# Side-chain changes in a minibinder against ribosomal protein uL6

The surface covered by the binder is an exposed β-strand edge of large ribosomal subunit protein uL6 from Chlorobium phaeobacteroides, together with neighbouring strands, loops and part of a helix. The 68-residue minibinder pairs its third strand with this edge and lays its helix alongside.

Target sequence: MSRIGKMPIKLAEQAKIEIKDNVISVSGPKGNLEQRLVPEVTVDIADGQVAVTRIDDSKRSRAMHGLYRMLISNMLEGVTSGFSKKLLINGVGFRAEKKAEFLALTLGYSHMIYFKAPEEIAIECPDPTSIVVSGIDKALVGQVAAKIRSFRKPEPYRGKGIRYSDEFVRRKEGKTAGK

Starting binder sequence: PEKFFRVPIIDANGEELGKVYVYDFDDEGMIEALERMEERLKRRLRRKGKPSNLYYYFVVTPPPKEEE

A model of the two together, with the target as the first chain:
């Protein structure tokens, strides 16, 4: 089994990557990201490509190899193209609105929710039932989108709540009969 | 008058960092109070050399509607 990752990561022209003091720094048009290395992996940059190599075939080194290849790939994509998640709101009277720096949510509760994302994350409401979460950090975009969805997850019958735009919402063929 | 909204501030890891008490009953007053608290929190974190990379949310119960 190869100690080098399955494929080198192609380095886009707009992206720069360097390693100093055991820290990977990636920069591009949309910003910069950093990631600390672990001893189990080595990163080599040559010929417009990034290769992630594990030090041995131990279980931990294999896990770290896969993880870091994915992290570096995501960092490079994030600083060049960016990441986004779109959320959709279903429900009568349910809506989202951007108020100053806050996302204001009306989700059928007796209260409203005002959500503030981290500085690296942009929140947009193209219409009252859509929320777009975007940023350079794929994990953070996912965490923020998941948090917003968690305020009211989709209900199985009518689909009331907040869902990802690409989420398949199971349509129930009939209500589960209660006892 | 004791009407105020208690608004917890929770960081990206789910830790409660503090609370805001707001007297204003309209959206602009509420937003301004939240923005001021955010700036104070960010300033505190920067002084401690910590990241100010936070998300947080507030739960606001509107006052009972007045008949008009």
């Amino acid at each position: 089994m190869s100690r080098i990752g399955k494929m080198p990561i192609k380095l886009a022209e707009q992206a720069k990557i360097e390693i100093k003091d055991n820290v990977i720094s990636v920069s591009g048009p949309k910003g910069n990201l950093e990631q600390r290395l672990v001893p189990e992996v080595t990163v080599d940059i040559a010929d417009g490509q990034v290769a992630v190599t594990r030090i041995d075939d131990s279980k931990r080194s294999r896990a770290m190899h896969g993880l870091y290849r994915m992290l570096i790939s995501n960092m490079l994509e994030g600083v060049t193209s960016g990441f986004s998640k779109k959320l959709l709101i279903n429900g009568v009277g349910f809506r989202a609105e951007k108020k100053a720096e806050f996302l204001a949510l009306t989700l059928g509760y007796s209260h409203m929710i005002y959500f503030k994302a981290p500085e690296e994350i942009a929140i947009e409401c193209p219409d009252p039932t859509s929320i777009v979460v975007s940023g350079i950090d794929k994990a953070l975009v996912g965490q923020v989108a998941a948090k917003i969805r968690s305020f009211r997850k989709p209900e199985p019958y009518r689909g009331k709540g907040i869902r990802y735009s690409d989420e398949f919402v199971r349509r129930k063929e009939g209500k589960t009969a209660g006892k | 008058p004791e009407k105020f909204f208690r608004v917890p501030i929770i960081d990206a890891n789910g830790e409660e960092l503090g609370k805001v008490y707001v007297y204003d009953f309209d959206d602009e007053g509420m937003i301004e109070a939240l923005e001021r608290m955010e700036e104070r929190l960010k300033r505190r974190l920067r002084r401690k050399g910590k990241p100010s990379n936070l998300y947080y949310y507030f739960v606001v119960t509107p006052p009972p509607k007045e008949e008009e």

All structures and effects on binding described here are computational predictions, not experimental observations. Each candidate is built from and compared with the baseline, the best design up to that point. Changes are always in the binder, and every residue cited with a number above 68 belongs to the target.

## The pairing strand and its surroundings

Candidate 1 combines D27->Y in the helix with F58->N in the pairing strand. D27 forms a salt bridge with target K99 and a hydrogen bond to Y114, while F58 lies against F102 and Y114 and pairs with the Y114 backbone. The candidate ranks lower than the starting design. It cannot be placed reliably on the target, so its contacts are unknown, but losing either a charge pair or an aromatic contact could be responsible.

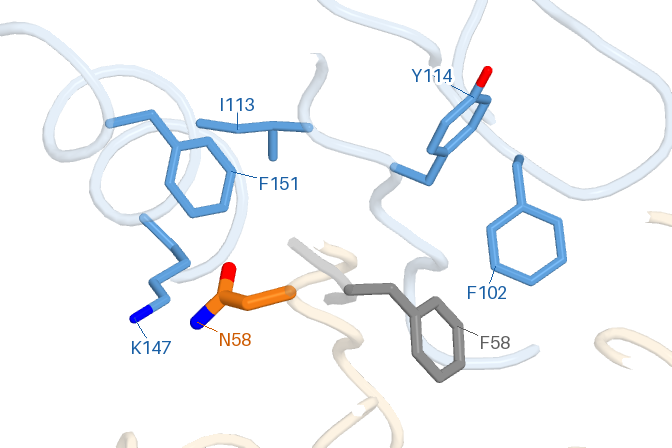
The F58->N change near target F102 and Y114, with the old side chain in gray, the new one in orange and target residues in blue. Dashes in these pictures mark polar contacts in a single prediction; the text goes by what most predictions agree on, which may be fewer bonds.

Candidate 2 alters two loop positions, N53->R and P62->H. N53 grazes target P118, E120 and L140, and P62 grazes S110 and H111. Predicted binding is essentially unchanged, and the baseline stays. R53 forms a salt bridge with D137 and rests on L140, whereas H62 finds no lasting contact. An exposed charge pair may gain little over contact with water.

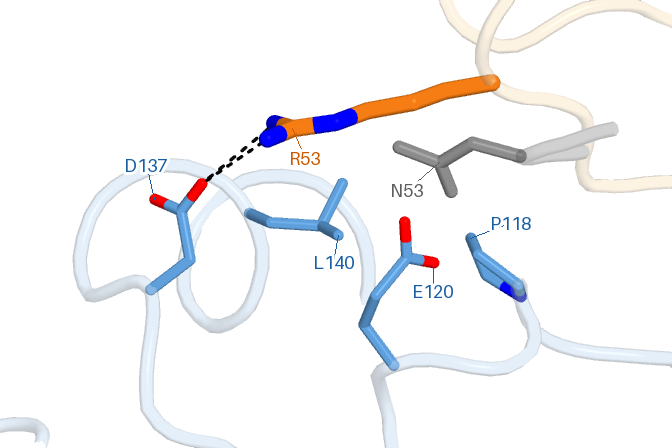
The N53->R change with target P118, E120, D137 and L140.

In candidate 3, L34->Y replaces a helix residue that sits on target F102, and V59->M replaces a strand residue that sits on H111. Together they are predicted to impair binding. No dependable binding geometry emerges. The larger side chains may fit poorly, but neither can be singled out.

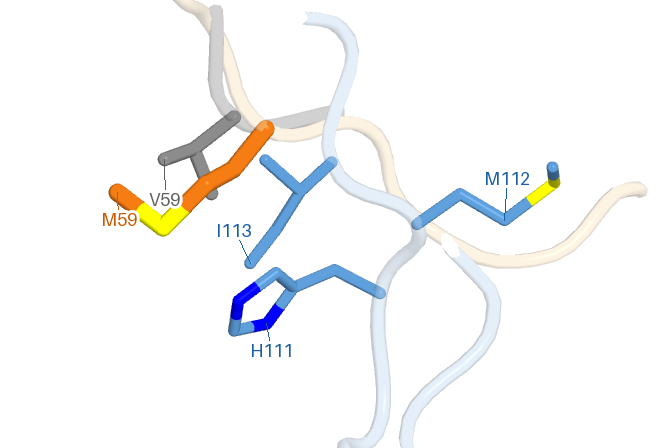
The V59->M change beside target H111, M112 and I113.

Candidate 4 carries E38->S, Y56->K and Y57->Q. Helix residue E38 forms a salt bridge with target K116, which strand residue Y56 meets through both packing and backbone pairing. Y57 covers I113, F115, K147 and F151. This design is predicted to bind more weakly, and its position on the target is uncertain. Removing an acid and adding a lysine near K116 is plausibly unfavorable, as is presenting glutamine to a mostly hydrophobic patch.

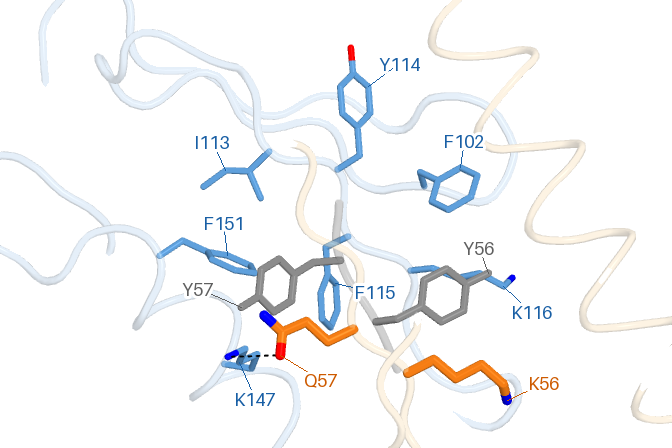
The Y57->Q and Y56->K changes with target I113, F115, K116, K147 and F151.

Candidate 5 introduces L54->V and Y56->F. Loop residue L54 only brushes target K116, A117 and P118, and Y56 lies along K116. The pair is predicted to improve binding, and both changes enter the baseline. V54 and F56 keep the contacts of their predecessors, while binder Y55 loses its contact with A117. These contacts do not explain the gain.

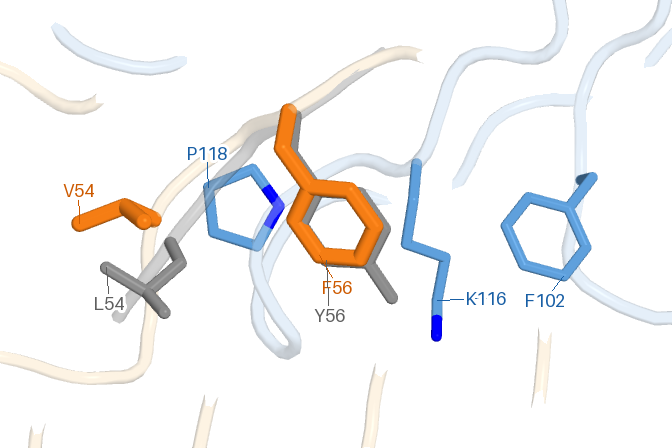
The Y56->F and L54->V changes near target F102, K116 and P118.

## The helix face and adjoining aromatic residues

Candidate 6 makes the changes L34->F, E38->K and V60->L. In this baseline L34 touches both target F102 and Y114, E38 pairs with K116, and V60 rests on Y114 while hydrogen-bonding to the M112 backbone. The candidate ranks far lower and yields no trustworthy model of the complex. Likely contributors are repulsion between K38 and target K116 and crowding around Y114.

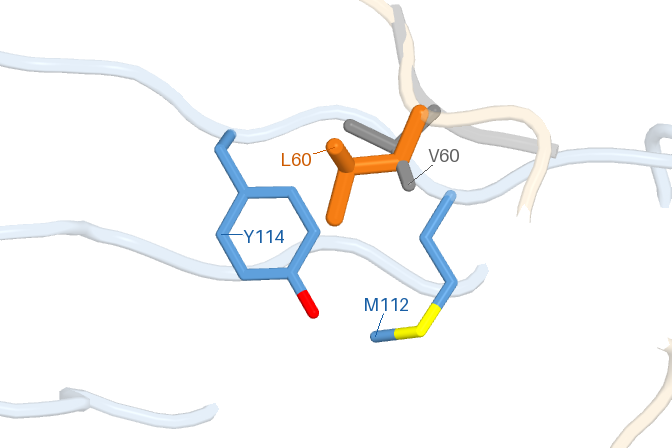
The V60->L change with target M112 and Y114.

Candidate 7 pairs L34->I with T61->K. L34 spans target F102 and Y114, whereas loop residue T61 makes only marginal contact with S110 and H111. Binding is predicted to be weaker. I34 keeps F102 but no longer reaches Y114, K61 merely skims H111, and binder I31 gains contact with F102. Branching closer to the backbone may leave isoleucine less able to span both rings, although its effect is not isolated.

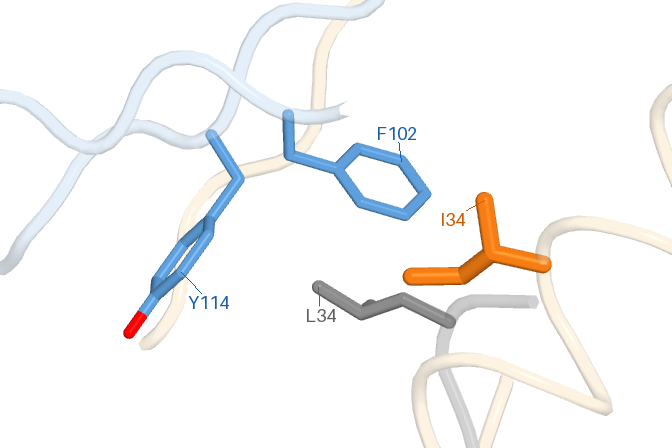
The L34->I change beside target F102 and Y114.

Candidate 8 contains Y55->W and F58->L. Y55, in the loop before the pairing strand, lies against target F115, P118 and K147, and F58 against F102 and Y114. The result ranks below the baseline. W55 adds A117, Q143 and V144, and binder I31 and F56 pick up F102, but L58 retains only its backbone bond to Y114. The lost aromatic packing, the bulk of tryptophan, or both may be at fault.

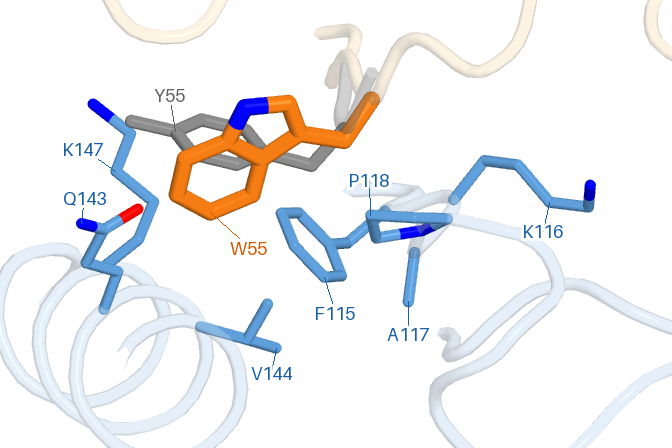
The Y55->W change among target F115, A117, P118, Q143, V144 and K147.

Candidate 9 has a single change, E35->R, at a helix position that lightly touches target A100 and F102. It is predicted to bind more tightly and becomes the baseline. R35 forms a salt bridge with E101 and lies across E101 and F102. Elsewhere, binder I31 trades Y114 for F102, F56 and F58 lose packing against K116 and Y114 respectively, and E38 comes near the like-charged E101. Replacing an acid with a long, basic side chain beside target E101 appears to outweigh these costs.

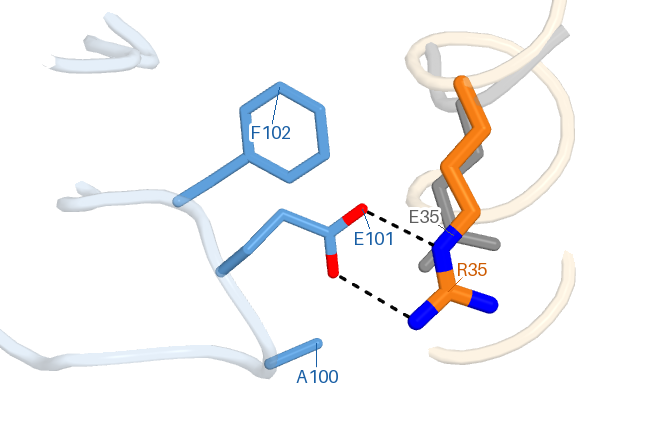
The E35->R change with target A100, E101 and F102.

## The patch around target F115, K147 and F151

Candidate 10 combines A12->D, E15->R and Y57->V. Loop residues A12 and E15 have no persistent target contact, while Y57 covers target I113, F115, K147 and F151. The design ranks higher, and all three changes are carried forward. D12 forms a salt bridge with K147, R15 remains without a steady partner, and V57 keeps only F115 and F151. One reading is that valine suffices for the two phenylalanines while aspartate answers the lysine's charge, but the credit cannot be divided.

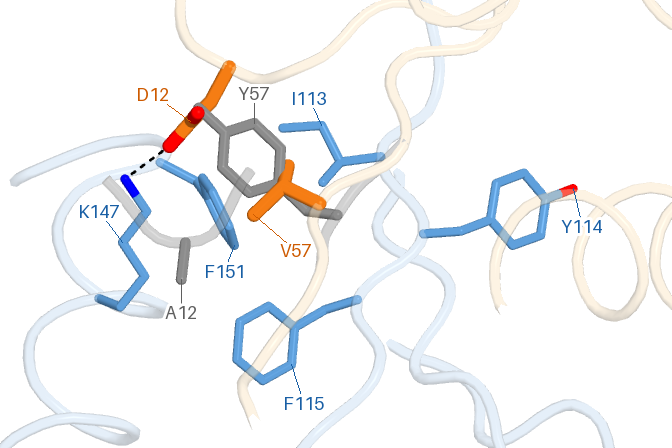
The Y57->V and A12->D changes with target I113, F115, K147 and F151.

Candidate 11 applies D12->L, V57->I and V60->A. D12 pairs with target K147, V57 touches F115 and F151, and V60 meets Y114 and the M112 backbone. These changes are predicted to impair binding. L12 loses the salt bridge and only grazes P118 and L140, I57 adds contact with K147, and A60 keeps the partners of valine. The missing charge pair is the most visible explanation, though alanine also offers Y114 less surface.

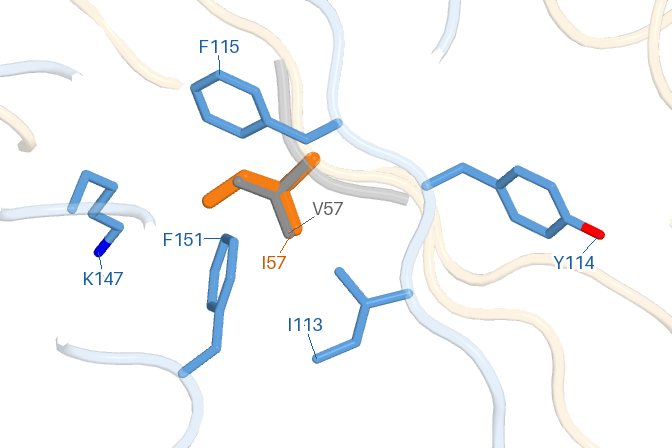
The V57->I change near target F115, K147 and F151.

Candidate 12 makes Y55->W alone, replacing the tyrosine that lies against target F115, P118 and K147. It is predicted to bind far more weakly. W55 keeps those partners and adds Q143 and V144, so no lost contact accounts for the drop. The larger ring may strain the fit against the target helix. This suggests that tryptophan also contributes to the outcome of candidate 8, and it shows that touching more residues need not improve a design.

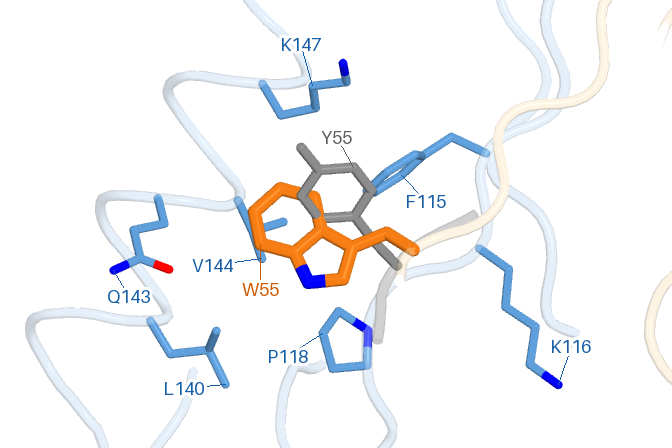
The Y55->W change with target F115, P118, Q143, V144 and K147.

## Both faces of the paired strands

Candidate 13 brings together I10->Y and V59->H. I10, in the binder's first strand, has no stable target contact, and V59 rests on target H111. Binding is predicted to improve, and the baseline takes both changes. H59 hydrogen-bonds to H111 and lies against H111 and I113, while Y10 still has no regular partner. Histidine probably suits this partly polar spot by offering both a flat ring and a hydrogen bond, although an indirect effect of Y10 is possible.

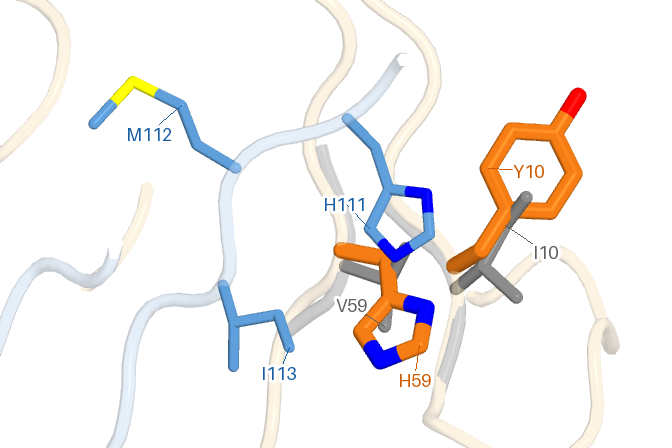
The V59->H and I10->Y changes with target H111, M112 and I113.

Candidate 14 changes two strand residues, F58->V and V60->L. In this baseline F58 contacts target F102 and Y114, and V60 also touches Y114. The candidate ranks much lower. Backbone bonds to Y114 and M112 survive, L60 still meets Y114, and binder F56 gains F102, but V58 packs against neither ring. Strand pairing seems unable to compensate for the missing phenylalanine, though leucine at position 60 may share the blame.

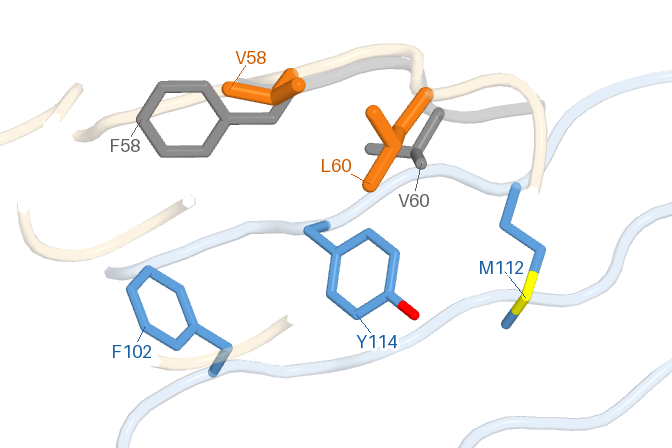
The F58->V and V60->L changes beside target F102, M112 and Y114.

Candidate 15 comprises L34->M, N53->L and V57->M. L34 spans target F102 and Y114, and V57 touches F115 and F151. N53 now lies against P118 and E119, with hydrogen bonds to the E119 backbone and to E120. The combination is predicted to impair binding severely. Both methionines keep the earlier partners, but L53 disengages from the target and binder M30 loses Y114. Leucine cannot replace the side-chain hydrogen bonds of asparagine, which is a likely cause, and the flexible methionines may add a cost.

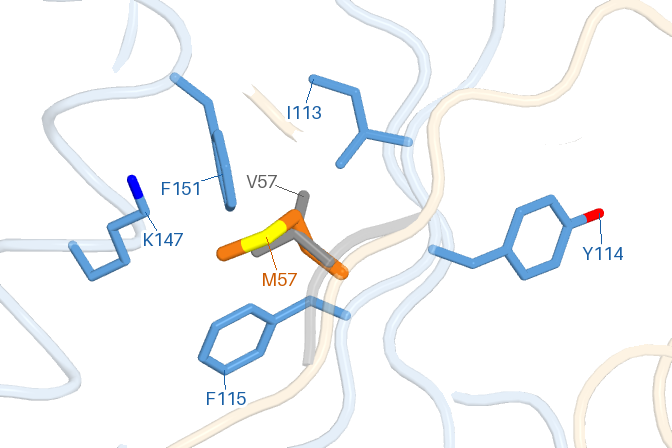
The V57->M change with target I113, F115 and F151.

Candidate 16 carries L34->I, F56->Y and F58->D. L34 and F58 both contact target F102 and Y114, and F56 pairs with the K116 backbone. Predicted binding is much weaker, and the model settles on no reliable arrangement. Placing a charged aspartate against two aromatic rings is probably the main penalty, although the other changes are not separated from it.

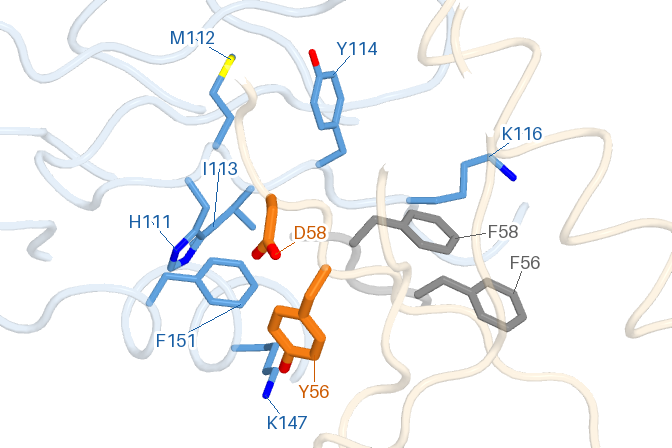
The F56->Y and F58->D changes, with the variant overlaid on the baseline pose, near target I113, Y114 and K116.

## The interface as a whole

The best design overall is candidate 13, which ranks far higher than the starting design and has a confidently predicted interface. It carries I10->Y, A12->D, E15->R, E35->R, L54->V, Y56->F, Y57->V and V59->H.

Final binder sequence: PEKFFRVPIYDDNGRELGKVYVYDFDDEGMIEALRRMEERLKRRLRRKGKPSNVYFVFHVTPPPKEEE

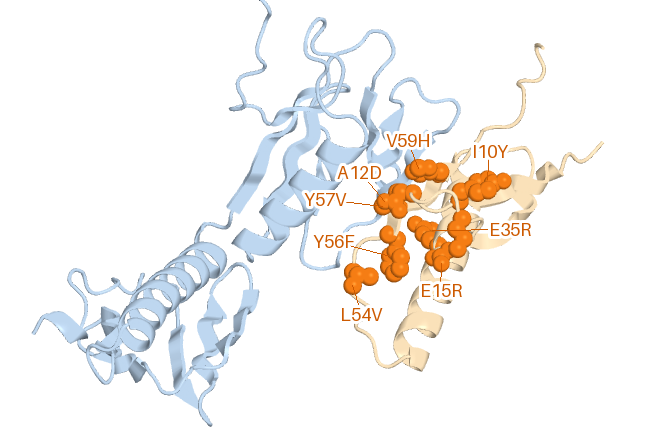
The whole final complex, with the target in pale blue, the binder in pale orange and side chains that differ from the start as orange spheres.

The predictions favor a binder whose positions 56, 58 and 60 pair with the backbone of target K116, Y114 and M112, with closely fitted side chains on both faces. On one face, F58 and L34, supported by M30, I31 and V60, cover target F102 and Y114. On the other, Y55 and a compact V57 cover the patch formed by F115, P118 and F151, and H59 meets H111 and I113.

Around this core, the favored design supplies complementary polar groups: R35 for target E101, D12 for K147, D27 for K99, E38 for K116, and N53 for the E119–E120 loop. Of these, only R35 has a predicted benefit isolated by a single change.

The predictions argue most directly against tryptophan at position 55. Candidates also rank lower whenever they replace F58 with a smaller or polar residue, alter L34 or V60, or remove an acid paired with a target lysine. Those changes always come in combination with others, so their individual costs remain uncertain.